An arginine on one helix of the target stands out in this binding site, offering both a positive charge to pair with and a long side chain to lie against. The target is a DUF4936 domain-containing protein from Pandoraea, possibly a single domain of it, and the binder is an antibody Fv.

Target: MAAMHCYVYYRVAGAQASAARALVDALFQRMAAGSSATPRLQIRCDPVTGEHDGATSDATWMELYPDVSPGFVEQLEQQAAQLGLTQLLEGGRHVECFCDAPPCA

Starting design: VH: QVQLVQSGSEVKKPGASVKVSCKASGYTYTNYDISWVRQAPGQGLEWMGWILFFNGVTKYGNNLQGRVTVTTDTSTATAYMEVRSLTSDDTAVYYCARSDFDFNEPYKFVWGQGTLVTVSS VL: DVVMTQSPLSLPVTLGQPASISCRSSQSVSTKYGTNLLNWFQQRPGQSPRRLIYKASNRDSGVPDRFSGSGSGTTFTLKISRVEAEDVGIYYCMQTMQIPPTFGQGTKVEIK

The predicted pose of the binder on its target:
């Protein structure tokens, strides 16, 4: 089966950044065994300057979960809800998963 | 196997504070949370607060944040709940409940035996 | 807060007969991927609560198969297929979709 990678992104209000980060850290601790590499948290940055969104404005965060199995996202979103992370986020969590393209025959 | 043992019953006067302990044995993961739930005599269950053992993040029930503090001591695998400014309405059995997360195994959920706190003048 | 409403609040049953308890939430307790974050607990007289069902329909370890749970979204049911004397007690639903987690009022099951 081709490796599946999942990307979870959402907006975080600057005032909630510290609280959201603590919950993401806990979420990563719970979900790490389901991913072949350590989950990572990224912040949207400007592709020209390299500067990321600041602490005093809304920022876009991305959680990266490399090489996960089908069913991973169901567990992930259960844990995010139960930790109170989903509730903290006004716009909700957006999930996209990608598999490696099949090799040519 | 996780077992939760709570401190013994207490009798308090109005205005005092009480601190109830909840000690886990058997399973020593840091990947769990502790909830505190109380039950007044003849009443239902009321969730009071919650702490992540991993990093100490807390949440409290509405209208309870001012009087309730939940903490942990990771070195002894013990959680604590303190209720300040007690009134007779705080007379209840106080339970701790532990949710152990294991990604590959069924999710475990365990209650302590309960601690009766009686507030009377 | 999510309000959980149980029905009935008192349920006298005859030994060996079925019992059914409903629980309704004021808003969905399902994730967008269909996981129902609803638990059922049993509290026997004088004892701590014990979890029977998690995720609406999964029996916890050691729970007899006469207990079953069903439902989704905002409406859930706990069934006991044949009530035994040891099943006397108060049954609570609890949602964990939102903090604070909230309980229903409880349903007292007793033998008539």
């Amino acid at each position: 089966m081709a490796a599946m990678h999942c990307y979870v992104y959402y907006r975080v209000a600057g005032a909630q950044a510290s609280a959201a980060r603590a919950l993401v850290d806990a979420l990563f601790q719970r979900m790490a065994a389901g991913s072949s590499a350590t989950p990572r948290l990224q912040i949207r940055c400007d592709p020209v300057t390299g500067e990321h969104d600041g602490a005093t404005s809304d920022a876009t965060w991305m959680e990266l979960y490399p090489d996960v199995s089908p069913g991973f996202v169901e567990q992930l979103e259960q844990q995010a809800a139960q930790l109170g992370l989903t509730q903290l986020l006004e716009g909700g969590r957006h999930v996209e998963c990608f598999c490696d393209a099949p090799p040519c025959a | 196997q996780v077992q939760l043992v709570q401190s013994g019953s207490e009798v308090k006067k109005p205005g005092a504070s009480v601190k109830v302990s909840c000690k886990a044995s058997g399973y020593t993961y840091t990947n769990y949370d502790i909830s505190w739930v109380r039950q007044a005599p003849g009443q239902g269950l009321e969730w009071m607060g919650w702490i992540l053992f991993f990093n100490g993040v807390t949440k409290y029930g509405n209208n309870l944040q001012g009087r309730v503090t939940v903490t942990t001591d990771t070195s002894t695998a013990t959680a604590y709940m303190e209720v300040r400014s007690l009134t007779s309405d705080d007379t209840a059995v106080y339970y701790c409940a532990r949710s152990d997360f294991d990604f590959n195994e069924p999710y475990k959920f365990v209650w302590g035996q309960g601690t009766l706190v009686t507030v009377s003048s | 807060d999510v309000v959980m409403t149980q029905s009935p609040l008192s349920l006298p049953v005859t030994l060996g007969q079925p019992a059914s308890i409903s629980c309704r939430s004021s808003q969905s307790v399902s994730t967008k991927y269909g996981t129902n974050l609803l638990n059922w607990f049993q509290q026997r007289p004088g004892q701590s609560p014990r979890r029977l069902i998690y995720k609406a329909s999964n029996r916890d370890s050691g729970v007899p198969d006469r207990f079953s749970g069903s439902g989704s979204g905002t409406t859930f049911t706990l069934k006991i297929s044949r009530v035994e004397a040891e099943d006397v007690g108060i049954y609570y639903c609890m949602q964990t979709m939102q903090i604070p987690p909230t309980f229903g009022q409880g349903t007292k099951v007793e033998i008539k």

Every structure and every effect on binding described here is computed by a predictive model, not measured. Numbering runs sequentially along each chain, without an antibody scheme. Binder residues are marked heavy-chain or light-chain; unmarked residues, such as that arginine, R30, belong to the target. Each candidate is compared with the parent sequence, the best design so far, and its mutations are dropped unless said to be kept.

## Around the arginine

Heavy-chain D33 forms a salt bridge with R30, and heavy-chain F101 lies against R30 and Q79. What follows from D to S at position 33 and F to L at position 101?

The candidate scores far below the parent sequence, and no reliable bound arrangement emerges. Removing both the countercharge and the ring probably leaves R30 poorly held.

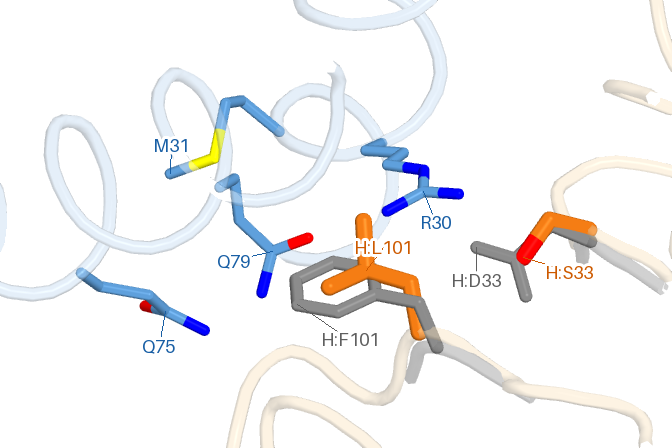
Heavy-chain D to S at position 33 and F to L at position 101 near R30 and Q79, with old side chains gray, new ones orange and target residues blue. The close-ups each come from a single predicted structure, whose polar contacts are dashed; the description keeps to bonds found in a majority of the models.

## A hydroxyl on CDR-H3

Heavy-chain T30 grazes Q29, while heavy-chain F103 covers M31, A33, G34, F72 and Q75. How do T to N at position 30 and F to Y at position 103 fare?

This is a better predicted binder, and both mutations are kept. The new residues touch the same partners, and light-chain K55 loses its hydrogen bond to Q78, so the contacts do not explain the gain.

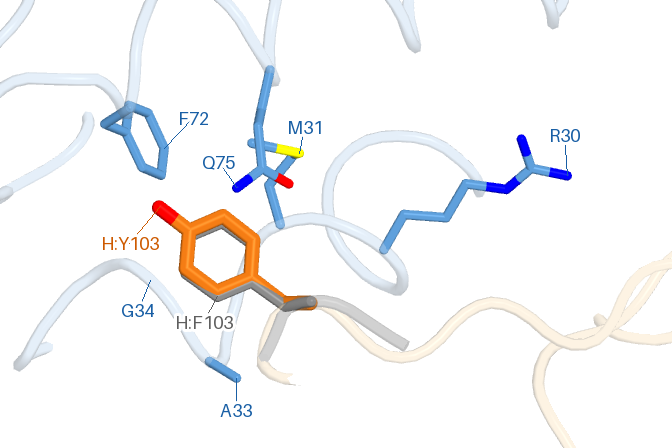
Heavy-chain F to Y at position 103 among M31, A33, G34, F72 and Q75.

## Beside Q29

Heavy-chain N31 touches Q29, and heavy-chain F54 spans D25, A26 and Q29. What about N to Y at position 31 with F to M at position 54?

The pair underperforms badly in silico. Tyrosine adds a hydrogen bond to Q29, but methionine reaches only Q29, suggesting that a flat ring covers this helix better than a flexible chain.

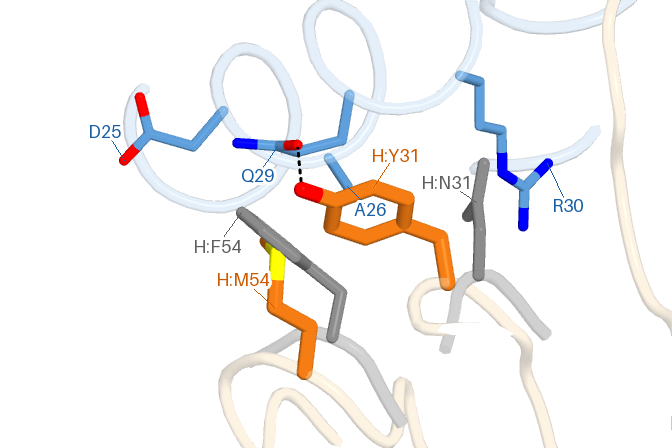
Heavy-chain N to Y at position 31 and F to M at position 54 beside D25, A26 and Q29.

## CDR-H2 and CDR-L3

Heavy-chain N55 hydrogen-bonds to the A22 backbone, light-chain T96 bonds to Q82, and light-chain I99 rests on G84. What comes of heavy-chain N to W at position 55, with light-chain T to Q at position 96 and I to T at position 99?

They are predicted to destabilize the complex greatly. Tryptophan takes over the surface that heavy-chain F54 covered, apparently crowding it out. The bonds to A22 and Q82 and the G84 contact also disappear.

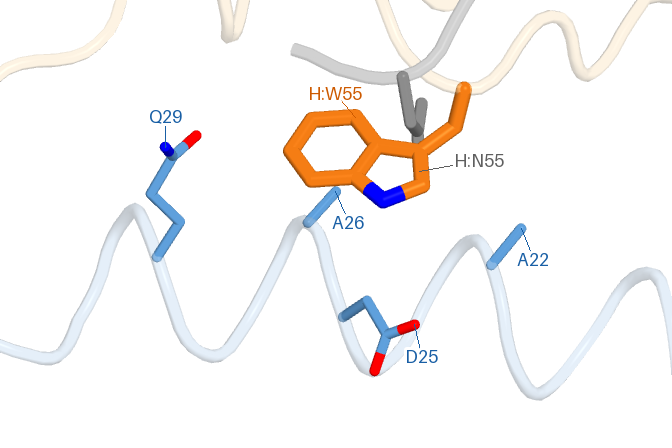
Heavy-chain N to W at position 55 near A22, D25, A26 and Q29.

## Two leucines and a lysine

Heavy-chain L52 touches L83, light-chain K32 bonds to the R93 backbone, and light-chain L37 meets Q78 and Q82. How does the site take heavy-chain L to V at position 52, with light-chain K to R at position 32 and L to Y at position 37?

The result is a much poorer predicted binder. The antibody shifts, the R93 bond goes, and heavy-chain W50 leaves L83, though valine still reaches it. Tyrosine bonds to Q75, so the mutations seem to trade established contacts for less useful ones.

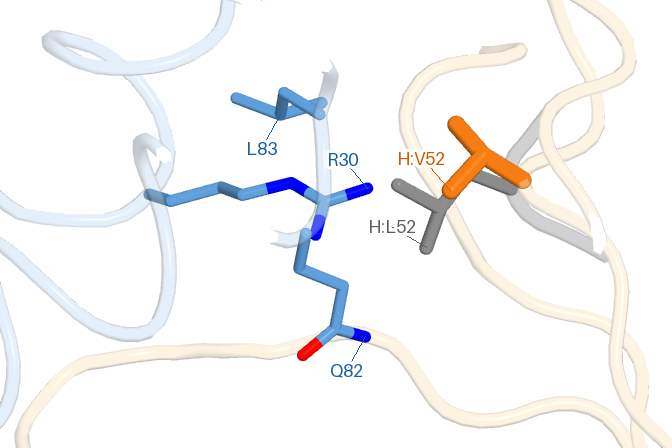
Heavy-chain L to V at position 52 near Q82 and L83, with the old binder laid onto the new pose.

## Neighbors in CDR-L3

Light-chain T96 bonds to Q82, and light-chain M97 leans on A81. What do T to P at position 96 and M to L at position 97 do?

The candidate scores far below the parent sequence and cannot be placed with confidence. Proline lacks threonine's hydroxyl and may also distort the loop.

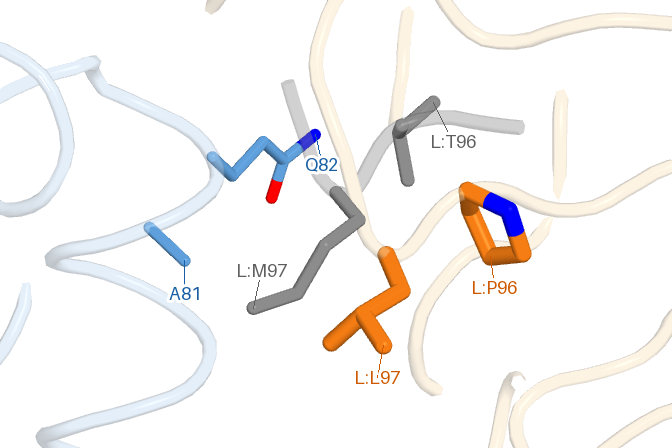
Light-chain T to P at position 96 and M to L at position 97 beside A81 and Q82.

## The CDR-H3 rings

Heavy-chain F101 contacts R30 and Q79, while heavy-chain Y103 reaches from M31 across to F72. What happens with F to L at position 101 and Y to Q at position 103?

This candidate strongly underperforms in silico. Leucine keeps its partners, and glutamine bonds to the backbone of R30, M31 and G34 but gives up F72 and Q75. Hydrogen bonds may be a poor substitute for a ring spanning both helices.

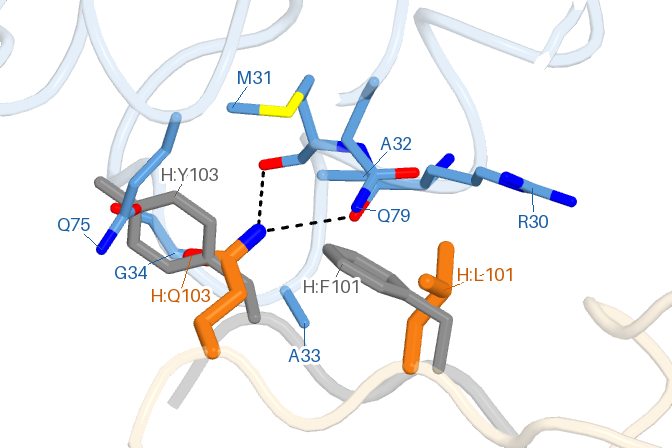
Heavy-chain F to L at position 101 and Y to Q at position 103 near R30, M31, G34 and Q79.

## Polar groups on both chains

Heavy-chain Y103 spans the helices, light-chain K55 touches Q78, and light-chain T96 bonds to Q82. What if heavy-chain Y to Q at position 103 accompanies light-chain K to Y at position 55 and T to S at position 96?

The combination is a far poorer predicted binder. Serine preserves the Q82 bond and tyrosine adds one to Q78, so the likeliest cost is glutamine's retreat from M31, F72 and Q75.

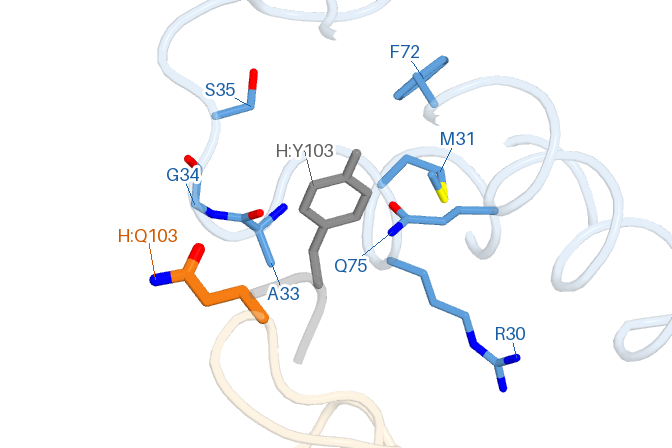
Heavy-chain Y to Q at position 103 among M31, A33, G34 and F72.

## A pair of tyrosines

Light-chain Y33 lies along V73, E74 and E77. How does Y to F at position 33 combine with heavy-chain Y to Q at position 103, over the M31 patch?

It scores below the parent sequence. Phenylalanine exchanges E74 for V95, while glutamine holds only A33. Lost ring packing is again a plausible cause.

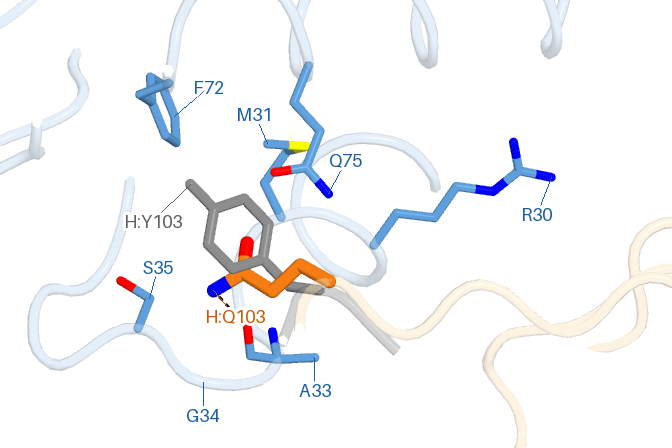
Heavy-chain Y to Q at position 103 near M31, A33, F72 and Q75.

## An acid near R30

Heavy-chain F101 lies against R30 and Q79, and light-chain Q98 brushes Q87. What is the effect of heavy-chain F to D at position 101 with light-chain Q to S at position 98?

They are predicted to destabilize the complex severely. Aspartate bonds to Q78 and Q79 without forming a salt bridge to R30. This position seems to need a surface for the arginine to lie against more than a charge.

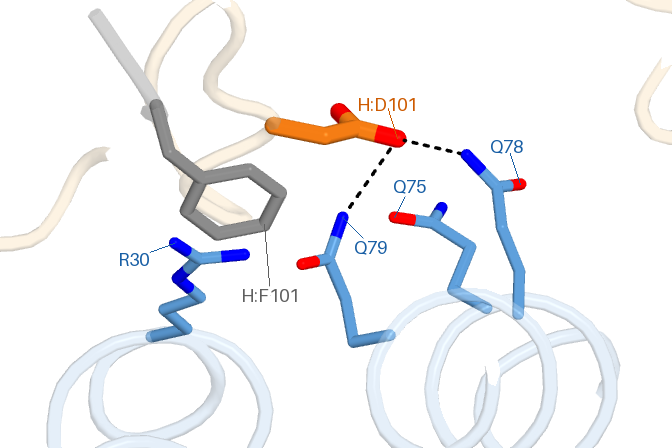
Heavy-chain F to D at position 101 near R30, Q78 and Q79.

## Across the heavy chain

Heavy-chain L52 meets L83, heavy-chain F101 meets R30, and heavy-chain Y103 covers the M31 patch. What of L to R at position 52, F to L at position 101 and Y to H at position 103?

The candidate scores far lower, with no dependable pose. A charge beside nonpolar L83 and smaller CDR-H3 side chains could each contribute.

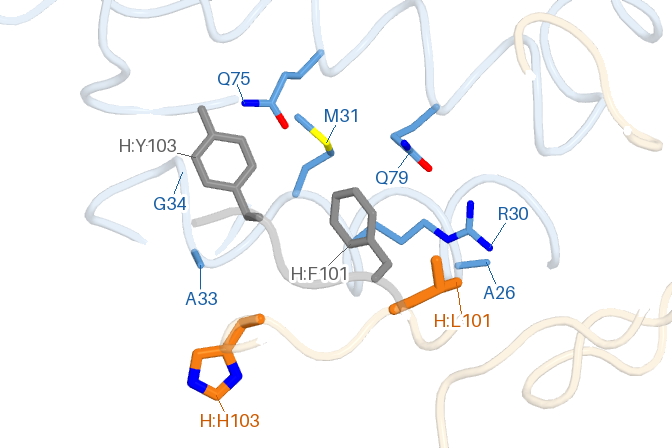
Heavy-chain F to L at position 101 and Y to H at position 103 near R30, M31 and Q79, with the variant laid onto the earlier pose.

## Redistributing rings

Heavy-chain F54 covers D25, A26 and Q29; light-chain T31 skims E77 and Q78; light-chain L37 meets Q78 and Q82. How do heavy-chain F to D at position 54, light-chain T to Y at position 31 and light-chain L to Y at position 37 perform?

They underperform by a wide margin in silico. Aspartate pairs with R30 and light-chain Y31 bonds to E77, but light-chain T35 and light-chain T96 lose their bonds to E74 and Q82. Those losses and the missing phenylalanine probably outweigh the gains.

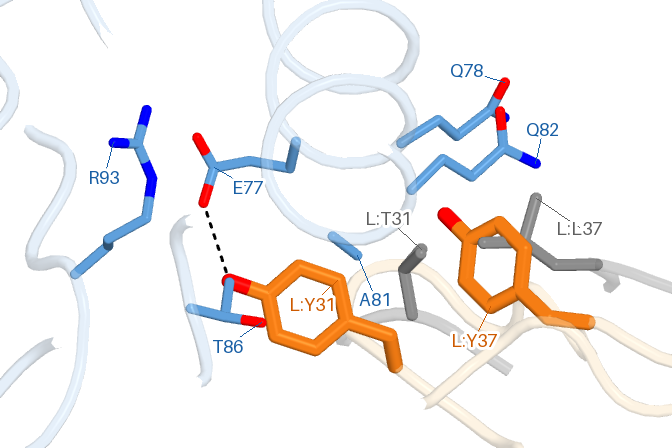
Light-chain T to Y at position 31 and L to Y at position 37 beside E77, Q78, A81 and Q82.

## Near Q29 and G84

Heavy-chain N30 grazes Q29, heavy-chain N31 presses against it, and light-chain I99 covers G84. What results from heavy-chain N to I at position 30 and N to S at position 31, plus light-chain I to S at position 99?

This is a much poorer predicted binder, despite new hydrogen bonds elsewhere. Light-chain S99 keeps the backbone bond to Q87 but uncovers G84, which may matter, though the contacts hardly explain so large a drop.

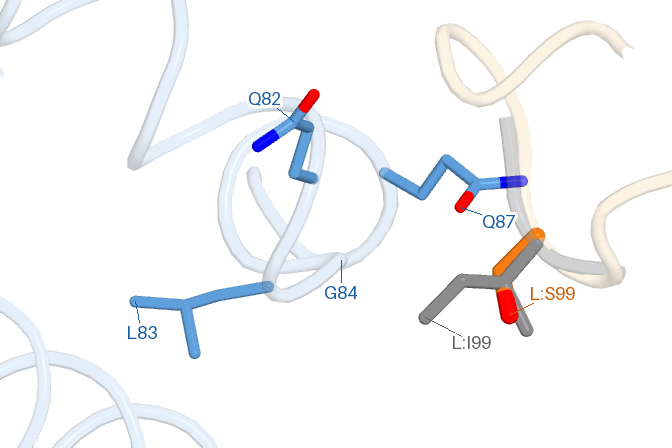
Light-chain I to S at position 99 near G84 and Q87.

## Shorter side chains

Heavy-chain L52 rests on L83, and heavy-chain Y103 bridges M31 and F72. Where do L to V at position 52 and Y to A at position 103 lead?

The candidate scores far below the parent sequence. Valine only skims the target and alanine makes no lasting contact, suggesting that both are too short.

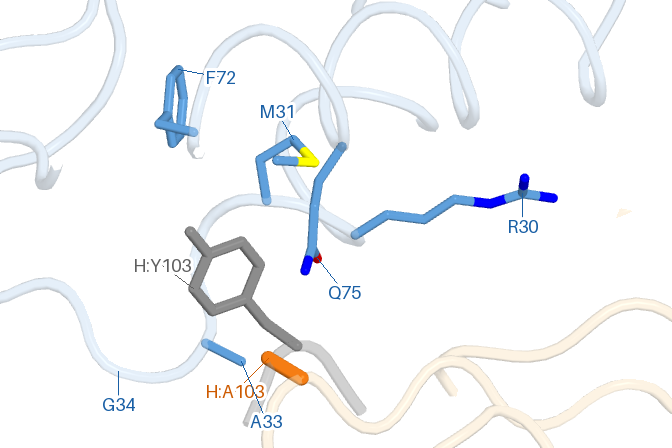
Heavy-chain Y to A at position 103 among M31, A33, G34 and F72.

## Tyrosines in the third loops

Heavy-chain F101 contacts R30 and Q79, whereas heavy-chain F109 and light-chain P101 have no consistent target partner. What about heavy-chain F to Y at positions 101 and 109, with light-chain P to Y at position 101?

The candidate outperforms the parent sequence in silico, and all three mutations are kept. Heavy-chain Y101 retains its packing and bonds to Q75, light-chain Y101 bonds to the Q82 backbone, and heavy-chain Y109 remains unengaged. Adding bonds while preserving packing probably helps, although no mutation is tested alone.

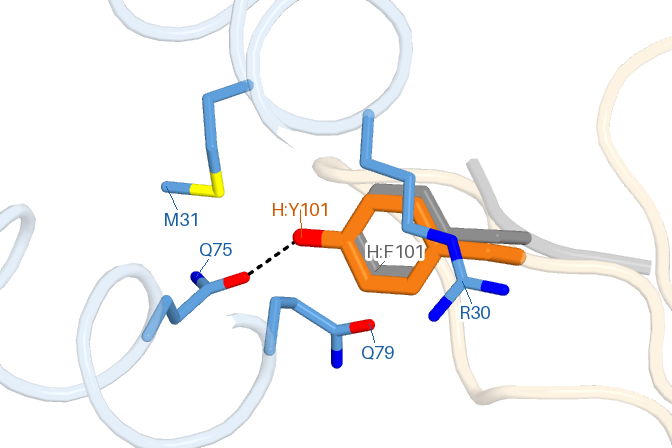
Heavy-chain F to Y at position 101 near R30, Q75 and Q79.

## Changing charges

Heavy-chain K59 brushes L23 and L83; light-chain Y33 lines V73, E74 and E77; light-chain L37 meets Q78 and Q82. How does heavy-chain K to S at position 59 fare with light-chain Y to E at position 33 and L to N at position 37?

The set is predicted to destabilize the complex. Glutamate sits close to E77, probably repelling it. Asparagine bonds to Q78, but both it and light-chain T96 let go of Q82.

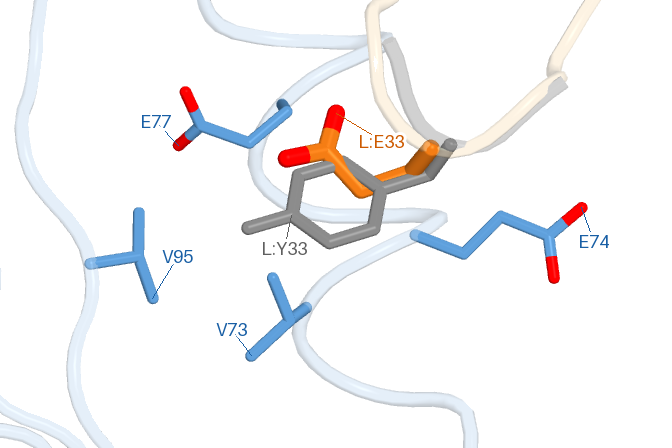
Light-chain Y to E at position 33 beside V73, E74 and E77.

## Neighbors in CDR-H3

Heavy-chain Y103 covers the M31 patch, and heavy-chain N104 grazes A33. What do Y to F at position 103 and N to S at position 104 bring?

They give a poorer predicted binder. Phenylalanine misses F72, and serine has no stable contact. This fits a preference for tyrosine, although phenylalanine does reach F72 in the starting design and neither comparison isolates the hydroxyl.

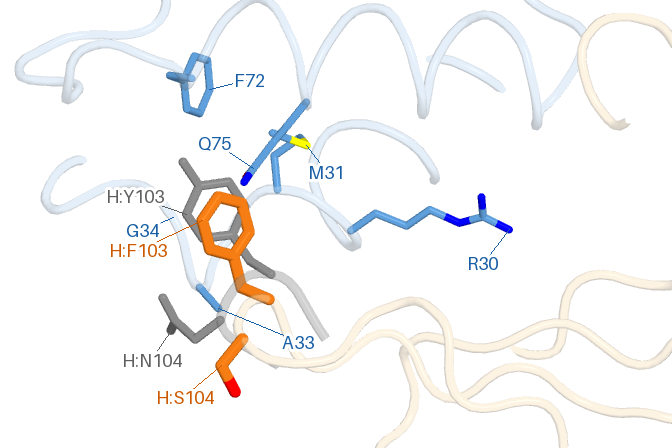
Heavy-chain Y to F at position 103 and N to S at position 104 near M31, A33 and F72.

## More nonpolar surface

Heavy-chain V57 skims A22 and L23, heavy-chain N104 grazes A33, and light-chain Y101 bonds to the Q82 backbone. What follows from heavy-chain V to I at position 57 and N to I at position 104, with light-chain Y to W at position 101?

The candidate scores far below the parent sequence. Heavy-chain I57 settles against A22 and L23, but tryptophan touches Q82 without bonding, and heavy-chain D33 loses its salt bridge to R30. Extra packing apparently cannot repay these polar losses.

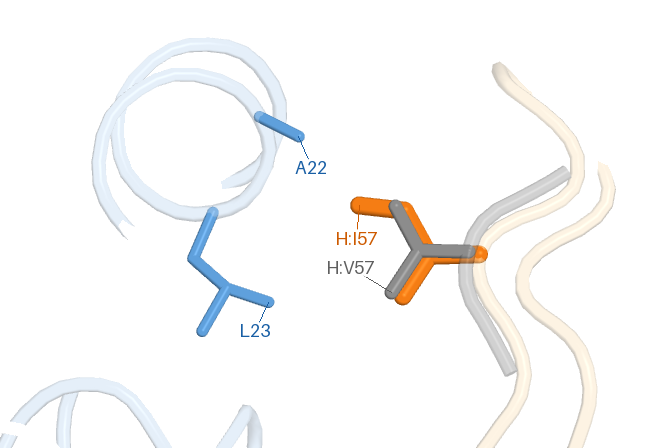
Heavy-chain V to I at position 57 beside A22 and L23.

## What the target wants

The best design carries heavy-chain T to N at position 30 and F to Y at positions 101, 103 and 109, plus light-chain P to Y at position 101. It is a better predicted binder than the start, with a confidently modelled interface.

Final design: VH: QVQLVQSGSEVKKPGASVKVSCKASGYTYNNYDISWVRQAPGQGLEWMGWILFFNGVTKYGNNLQGRVTVTTDTSTATAYMEVRSLTSDDTAVYYCARSDYDYNEPYKYVWGQGTLVTVSS VL: DVVMTQSPLSLPVTLGQPASISCRSSQSVSTKYGTNLLNWFQQRPGQSPRRLIYKASNRDSGVPDRFSGSGSGTTFTLKISRVEAEDVGIYYCMQTMQIPYTFGQGTKVEIK

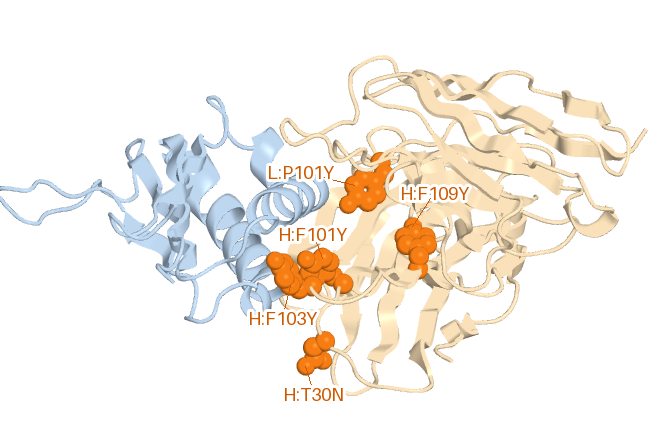
The whole final complex, with the target pale blue, the binder pale orange and side chains that differ from the start as orange spheres.

The predictions favor aromatic rings at heavy-chain positions 101 and 103, preferably tyrosines, one against R30 and Q79 and the other spanning M31 and F72. Around them, they favor an acid at heavy-chain position 33 for R30, a ring at heavy-chain position 54 over A26, and nonpolar heavy-chain W50 and heavy-chain L52 against L83.

In the light chain, they favor threonine at position 96 and tyrosine at position 101 to hydrogen-bond with Q82, leucine at position 37 beside Q78, and isoleucine at position 99 over G84.

Because the mutations come in groups, these preferences are inferences. The predictions argue against shrinking the CDR-H3 rings, crowding heavy-chain F54, placing an acid beside E77, or gaining new hydrogen bonds at the expense of existing packing.